The binder covers a mostly β-sheet surface of a DUF6314 domain-containing protein from Rickettsia. This surface offers an exposed strand edge and a patch rich in tyrosine and isoleucine, bordered by lysines. The binder pairs its second strand with that edge and lays its first helix and the following loop alongside.

Target sequence: MDSCFCRNDINSNVTKPKCHKNDIDIYQMPSKNNSVKEIFSRLSGKYRINRIIDNYGYGEGIAYFLQLNSQSFRQDKFKSKPAERTKVREQRLDSKNLLVSSFVNDAVPESLNELIYKEELQIHYNDYTHKILANKEYKYILENNNIVKYFAKAENSLFHRLDFIDNSRATGSHLCGSDEYNATYIFLNPDSFTLNYQVLGPQKDYNINTVFNRI

Starting binder: MSKTLTIIYDDGVDTIEAEFTVPLDATDDEIRAIGAKLAKFLDLLGIAILDEEELEEVTADFAEQIREQLAAN

Computed backbone of the complex, before any changes:
Amino acid sequence: MDSCFCRNDINSNVTKPKCHKNDIDIYQMPSKNNSVKEIFSRLSGKYRINRIIDNYGYGEGIAYFLQLNSQSFRQDKFKSKPAERTKVREQRLDSKNLLVSSFVNDAVPESLNELIYKEELQIHYNDYTHKILANKEYKYILENNNIVKYFAKAENSLFHRLDFIDNSRATGSHLCGSDEYNATYIFLNPDSFTLNYQVLGPQKDYNINTVFNRI
Amino acid sequence: MSKTLTIIYDDGVDTIEAEFTVPLDATDDEIRAIGAKLAKFLDLLGIAILDEEELEEVTADFAEQIREQLAAN
Repeated sequence: MDSCFCRNDINSNVTKPKCHKNDIDIYQMPSKNNSVKEIFSRLSGKYRINRIIDNYGYGEGIAYFLQLNSQSFRQDKFKSKPAERTKVREQRLDSKNLLVSSFVNDAVPESLNELIYKEELQIHYNDYTHKILANKEYKYILENNNIVKYFAKAENSLFHRLDFIDNSRATGSHLCGSDEYNATYIFLNPDSFTLNYQVLGPQKDYNINTVFNRI
Repeated sequence: MSKTLTIIYDDGVDTIEAEFTVPLDATDDEIRAIGAKLAKFLDLLGIAILDEEELEEVTADFAEQIREQLAAN
């Protein structure tokens, strides 16, 4: 969307002004990088979330973007103990583990380039009596003026980078096997944003829309 | 006759508890099929994002959880 200094206005005199291919006024775009860092810093906090999974169901819960101290123990739980899921079958999802105070080590400085995302969500599937309780974690990292979302598994597996198209909207994509997850973030104001995944695959064609409201 | 069981997905980071209804007289083949259906259901809804290898691993784990809970019946 580059504008040209050339005037094609027929209301001016017959003499055409010299046309510069592109206005070098590109420094309006560098403010996007500062906007990225500002958005990242404002992500921190606690949110009420509401999620709609197209025509399949909806979810409600709490999410946190936690500033992580510089040290957290690395856990290779997925690789080392995939079969131990049965040992935790009596272990209930503990919403207390989503509290900010239980996730923040007070003896260590905050990390300005890393946020741990945690959510506890209750999913309701089309008036079905069965419930799904999910505790999910991701990591958001500010890298070279880019916000990058990772799966929080033992290896930092890339989910997607947030590619900002303007000061309030970002997109990203992830391919999982044959399924494509196309993210769209809309930062409505300092206290609210939405995250939409368009999920496309051989057996998938739906959206997951989450509204985050700071509390 | 059926029973509602709580089946747990836990990869050390994410924990998902899902209720699922299972026939009390389910055969081994039926139990595996139910486990696969649940794993695919969690993936289909984007609740757990699983590639094909992970899907197979989760299916086996869910089937084992069902077997254990039915055997304790």

All structures and binding effects here are computed rather than measured, and may be mistaken. Each mutant is made from, and compared with, the best design so far, called the parent.

What does G12Q do in the loop between the binder's first two strands?

Prediction: The mutant scores below the parent and is dropped. Gly12 has no stable target contact, whereas Gln12 rests against target Lys87, and the binder shifts. Glycine allows backbone angles that other residues resist, so the cost may lie in the shape of the turn.

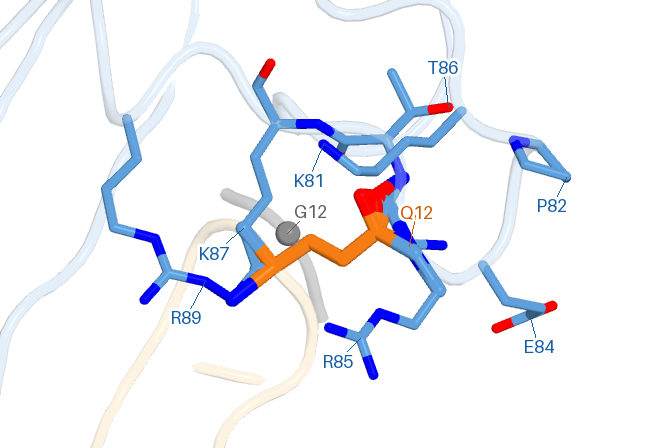
G12Q, with the old residue in gray, the new in orange and target residues, including Arg85, Thr86 and Lys87, in blue. These views use one predicted model apiece and draw its polar contacts as dashes; the text counts only contacts that most of the models share.

How does D14R, in the same loop, affect binding?

Prediction: Computed binding goes down, so Asp14 stays. The aspartate forms a salt bridge with target Lys136 and a hydrogen bond to the backbone of target Glu137. Arginine still touches the lysine but makes neither bond, and the pose moves. Losing these bonds and placing a positive charge beside a lysine probably both hurt.

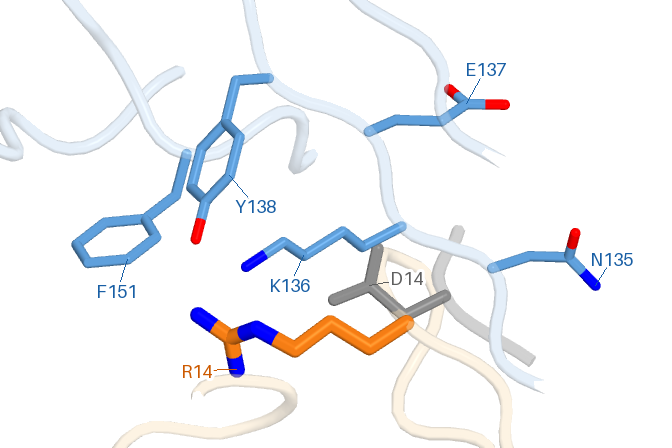
D14R beside target Asn135, Lys136 and Glu137.

What follows from I8E+G12Y+L45V, spanning the binder's first strand, loop and helix?

Prediction: The modelled interface deteriorates, and none is kept. Binder positions 8 and 12 make no lasting target contact before or after. Leu45 lies against target Tyr56 and Tyr125, while the shorter valine meets target Ile53 instead, in a shifted pose. Poorer packing is plausible, but the replacements cannot be judged separately here.

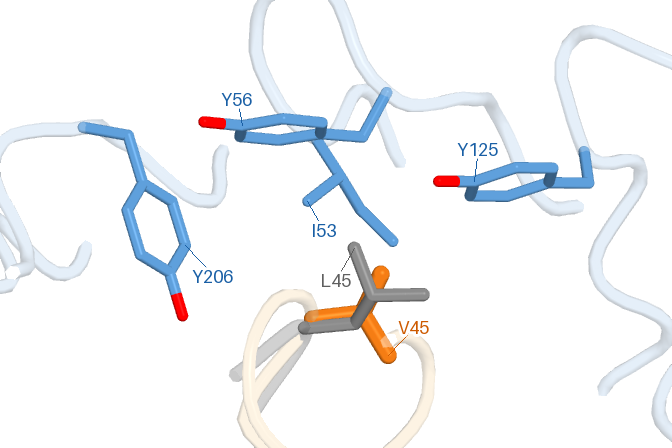
L45V among target Ile53, Tyr56, Tyr125 and Tyr206.

How does D10N, in the binder's first strand, compare with the parent?

Prediction: It scores about the same, and the parent stays. The pose shifts, but neither aspartate nor asparagine holds a target contact, so this charge appears to matter little.

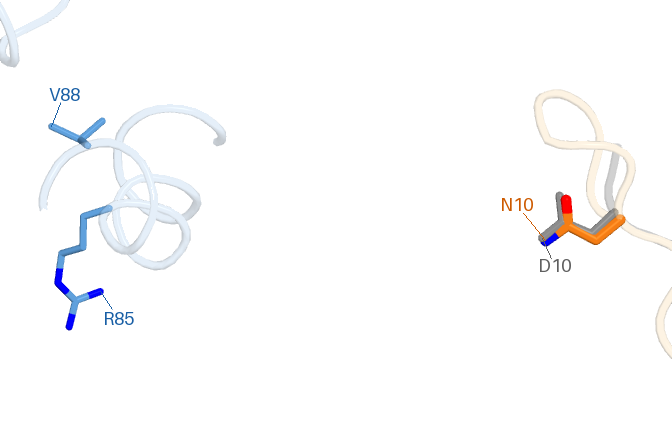
D10N with target Arg85 and Val88.

What does the loop replacement G12Y do alone?

Prediction: The mutant is predicted to bind more weakly, and Gly12 remains. Tyr12 reaches target Leu93 and Leu98, but the binder moves and its Leu45 leaves target Tyr125. Glutamine and tyrosine both add contacts here yet score lower, which suggests that the turn prefers glycine.

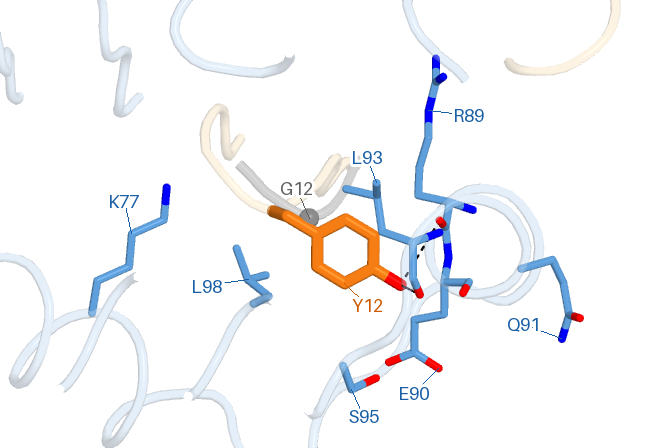
G12Y with target Gln91, Leu93 and Leu98.

What is the effect of F41L in the binder's helix?

Prediction: The modelled interface improves, and this mutant becomes the parent. Phe41 touches target Tyr125 and Ile132, and leucine keeps only the tyrosine. As the binder resettles, its Leu44 gains target Tyr56 and its Leu45 loses target Tyr125. The contacts alone do not explain the gain, though a smaller side chain may let the helix sit more comfortably.

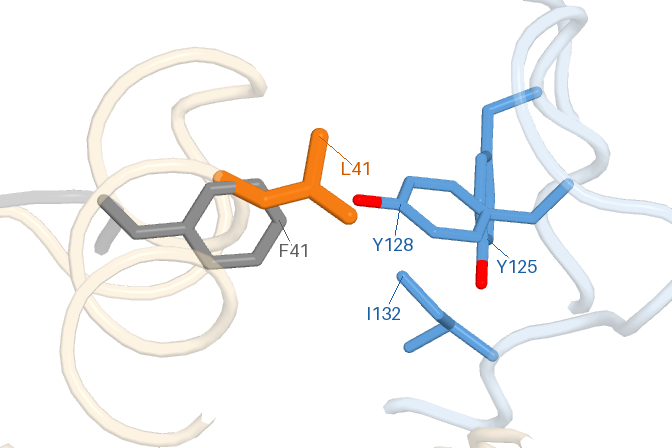
F41L beside target Tyr125, Tyr128 and Ile132.

How does V13A fare in the loop between the binder's strands?

Prediction: It scores below the parent, which keeps Val13. Valine fits against target Glu137, Ala152 and Lys153, but alanine no longer reaches the glutamate. Contacts along the binder's second strand also rearrange. The likely cost is having too little side chain to fill this spot.

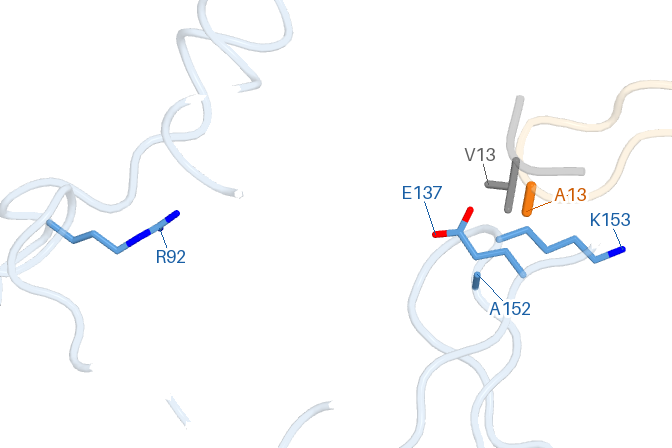
V13A with target Glu137, Ala152 and Lys153.

What happens with G46D, just past the binder's helix?

Prediction: Computed binding falls, and the replacement is discarded. Gly46 only grazes target Tyr206 and Ile208, whereas aspartate presses against the isoleucine. A short charged side chain beside a hydrocarbon may give up water without finding a polar partner in return.

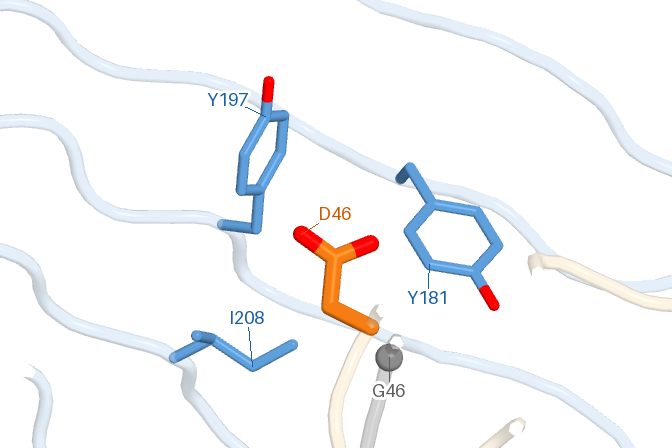
G46D near target Tyr181, Tyr197 and Ile208.

What comes of I16M+F20A+L41I, in the binder's second strand and helix?

Prediction: The mutant is predicted to bind more tightly, and all three replacements pass into the parent. Met16 keeps the contact with target Ala134 and adds target Ile132. Ala20 largely gives up target Tyr128, while Ile41 extends from target Tyr125 to both Tyr128 and Ile132. In the shifted pose, binder Asp11, Thr15 and Glu19 gain hydrogen bonds to the target. Removing the ring at position 20 may make room for closer helix packing, but the credit belongs to the set.

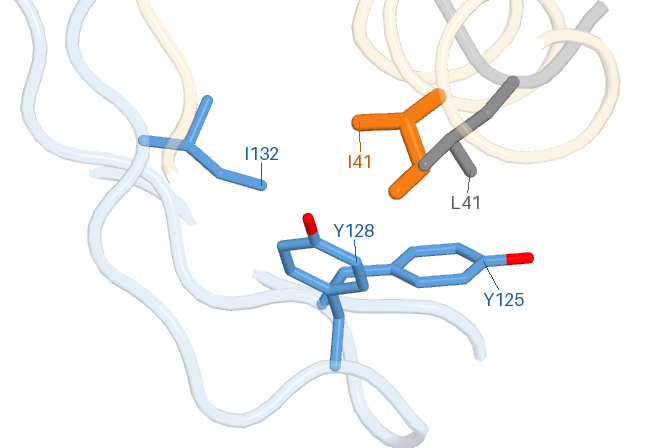
L41I with target Tyr125, Tyr128 and Ile132.

What does T21E do on the binder's second strand?

Prediction: Computed binding is essentially unchanged, so Thr21 stays. Both side chains hydrogen-bond to target His130. Glutamate also leans against that residue, while binder Asp11 loses its backbone hydrogen bond to target Lys153. Either polar residue seems adequate.

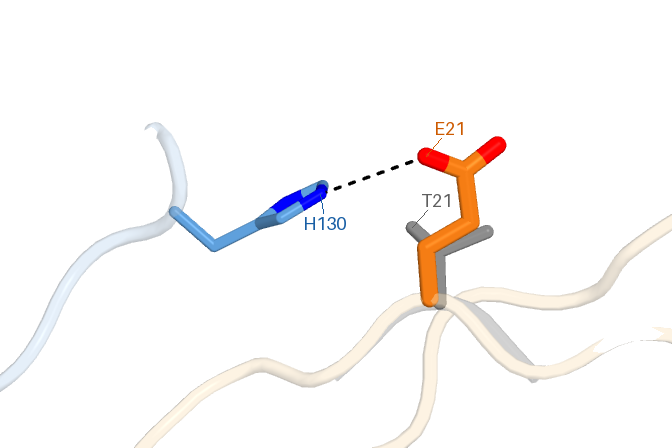
T21E beside target His130.

Where does the loop replacement V13H stand against the parent?

Prediction: The two score about level, and valine is retained. Histidine preserves the packing against target Glu137, Ala152 and Lys153, adding hydrogen bonds to the glutamate and the alanine's backbone. Elsewhere, binder Met16 loses target Ala134. New hydrogen bonds need not bring a net gain, since they generally replace bonds to water.

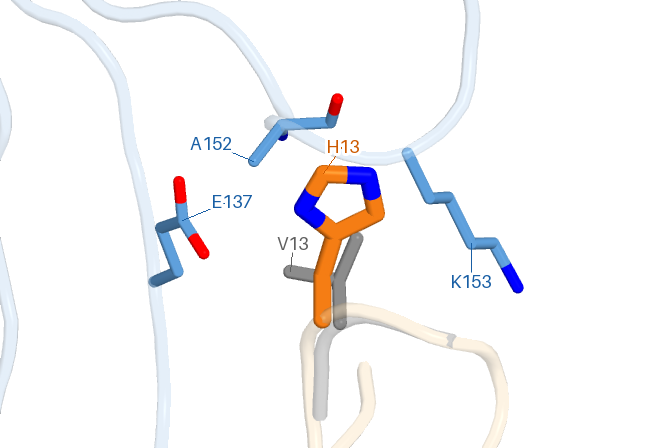
V13H among target Glu137, Ala152 and Lys153.

How does the design respond to G46E, in the loop after the helix?

Prediction: The modelled interface holds steady, and the parent is unchanged. Where glycine only brushes the target, glutamate hydrogen-bonds to target Tyr138, lies against Tyr197 and bonds through its backbone to Lys136. However, the binder shifts and its Asp14 loses the salt bridge to that lysine. Glutamate's longer reach to a polar partner may explain why it is tolerated where aspartate, in an earlier parent, is not.

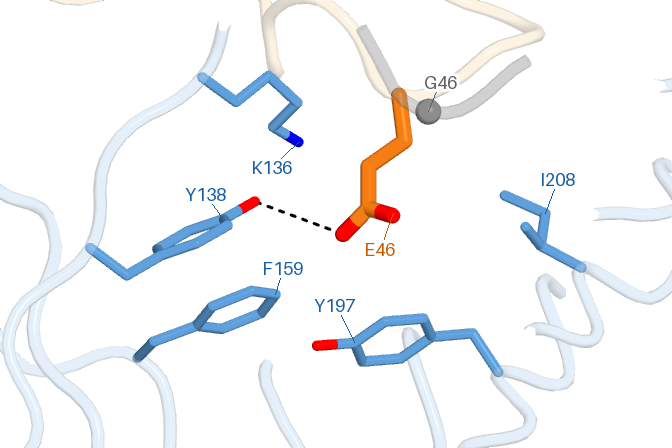
G46E with target Lys136, Tyr138 and Tyr197.

What results from D11W+V13K+L38M, in the binder's first loop and helix?

Prediction: Computed binding goes down, and the set is dropped. Trp11 loses the hold that Asp11 has on target Lys153, and Lys13 keeps only target Glu137. Met38 touches target Tyr128 as leucine does. Binder Glu19 also loses its backbone pairing with target Lys131. A loosened loop and strand could account for the decline, though no single replacement is isolated.

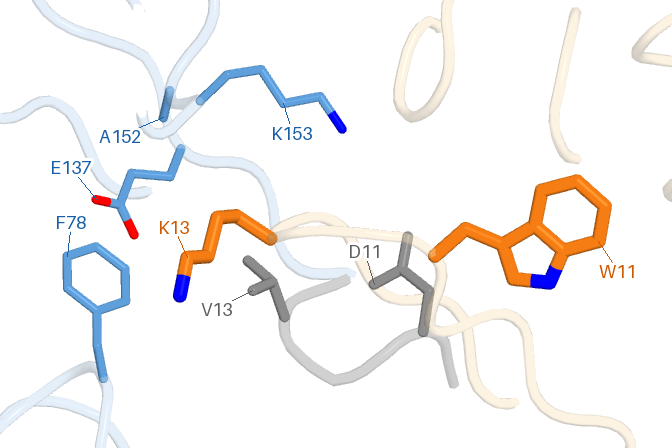
V13K and D11W with target Glu137, Ala152 and Lys153.

What about V13G+L45R+L50M, which alters the binder's helix and two loops?

Prediction: Weaker binding is expected, and the parent stands. Gly13 retains only glancing contacts in place of valine's packing. Arg45 keeps target Ile123 but exchanges target Ile53 for Ala134, bringing a charge into nonpolar surroundings. Met50 preserves the backbone hydrogen bond to target Lys204. The first two replacements are the likelier causes, although their effects are entangled.

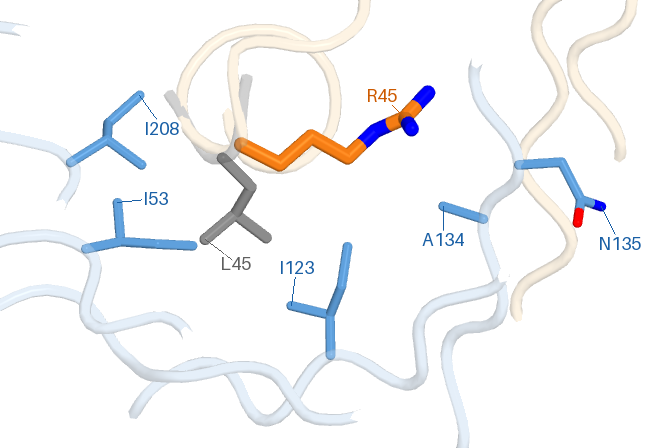
L45R near target Ile53, Ile123 and Ala134.

What does L45F do at the end of the binder's helix?

Prediction: Computed binding goes up, making this mutant the parent. Phenylalanine keeps leucine's contacts with target Ile53 and Ile123, spreads onto target Gly57 and Tyr58, and makes a backbone hydrogen bond to target Arg51. Binder Ile41 now reaches target Ile123 too. A glycine in a sheet leaves an open, flat space, which the ring probably covers well.

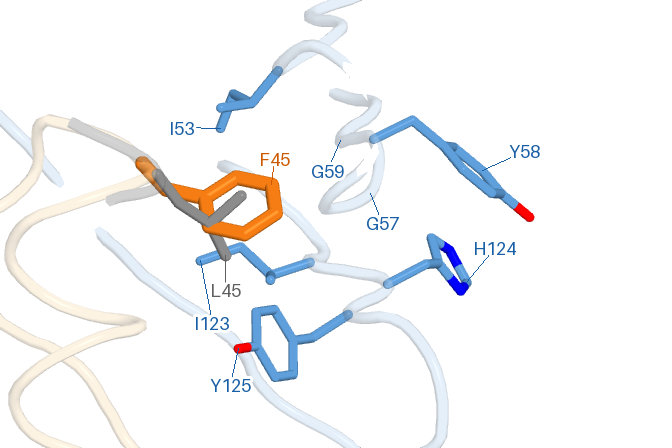
L45F with target Ile53, Gly57, Tyr58 and Ile123.

How does E19I fare on the binder's second strand?

Prediction: It scores on a par with the parent and is not adopted. Isoleucine keeps the contact with target His130 and the hydrogen bonds to target Tyr128 and Lys131. Those bonds use the binder's backbone, which probably explains why such different side chains serve equally.

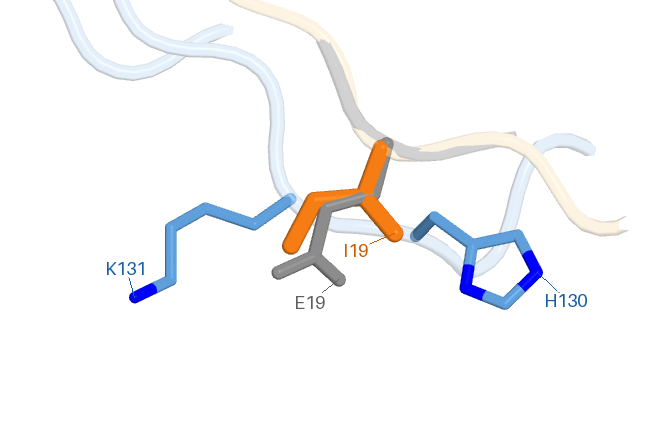
E19I beside target His130 and Lys131.

What is the effect of I49E, in the loop following the binder's helix?

Prediction: Computed binding hardly moves, and Ile49 stays. Isoleucine nestles among target Phe151, Phe159, Cys176 and Tyr181. Glutamate keeps only the last, but gains a salt bridge to target Lys136 and hydrogen bonds to target Tyr138 and Arg92. The polar gains appear to offset the lost packing.

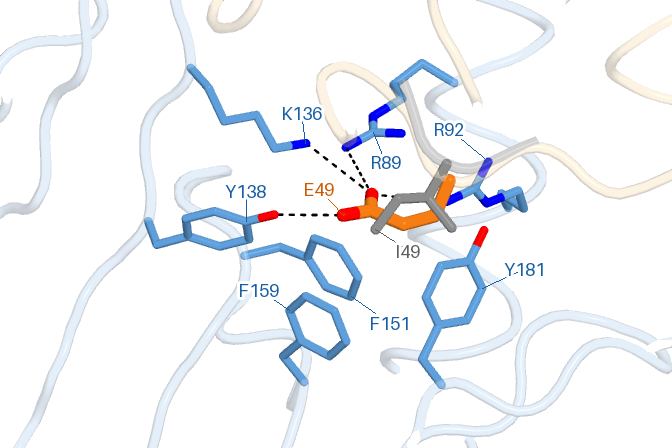
I49E among target Arg92, Lys136, Tyr138 and Tyr181.

How does F45I+A48L+D51A, at the helix end and the loop beyond, compare?

Prediction: The modelled interface deteriorates, and the parent is kept. Ile45 holds target Ile53 and Ile123 but loses target Gly57, Tyr58 and the bond to Arg51. Leu48 finds no stable partner where alanine skims target Lys136, and Ala51 mostly withdraws from target Cys176. Losing the ring is a likely cause, given the result of L45F alone, but the other replacements may contribute.

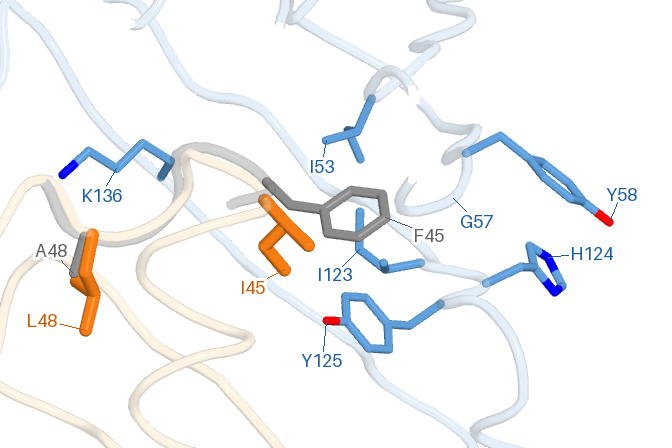
F45I and A48L with target Ile53, Tyr58, Ile123 and Lys136.

The best design overall carries I16M+F20A+F41I+L45F relative to the start. It scores far above the starting binder, and its interface is predicted with confidence.

Final binder: MSKTLTIIYDDGVDTMEAEATVPLDATDDEIRAIGAKLAKILDLFGIAILDEEELEEVTADFAEQIREQLAAN

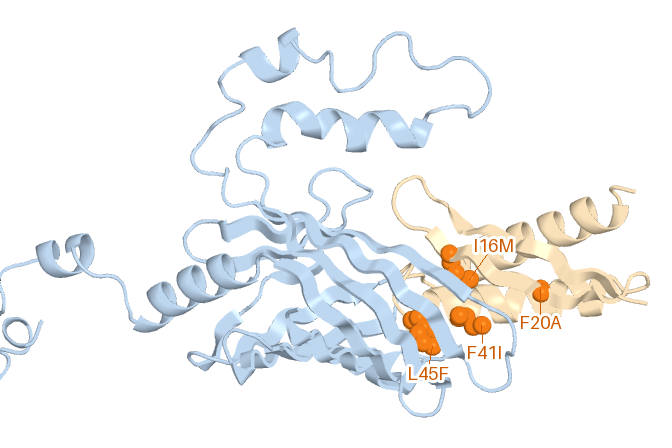
The final complex, with the target in pale blue, the binder in pale orange and the side chains that differ from the start as orange spheres.

The predictions favor a binder that pairs a strand with the target's edge, using the backbone at positions 15, 17 and 19 to meet target Asn135, Leu133 and Lys131. In the preceding loop, they favor glycine at 12, valine or histidine filling position 13, and aspartate at 14 facing target Lys136.

Beside the strand, they favor hydrophobic packing: an aliphatic residue at binder position 41 against target Tyr125, best as isoleucine together with binder Met16 and Ala20, and phenylalanine at 45 over target Ile53, Gly57 and Ile123. Binder Leu44 shares this patch but is never varied, while position 49 accepts either isoleucine or a salt-bridging glutamate. The modelled results argue against large side chains at 12, shrinking 13, reversing the charge at 14, removing the ring at 45 and placing aspartate at 46.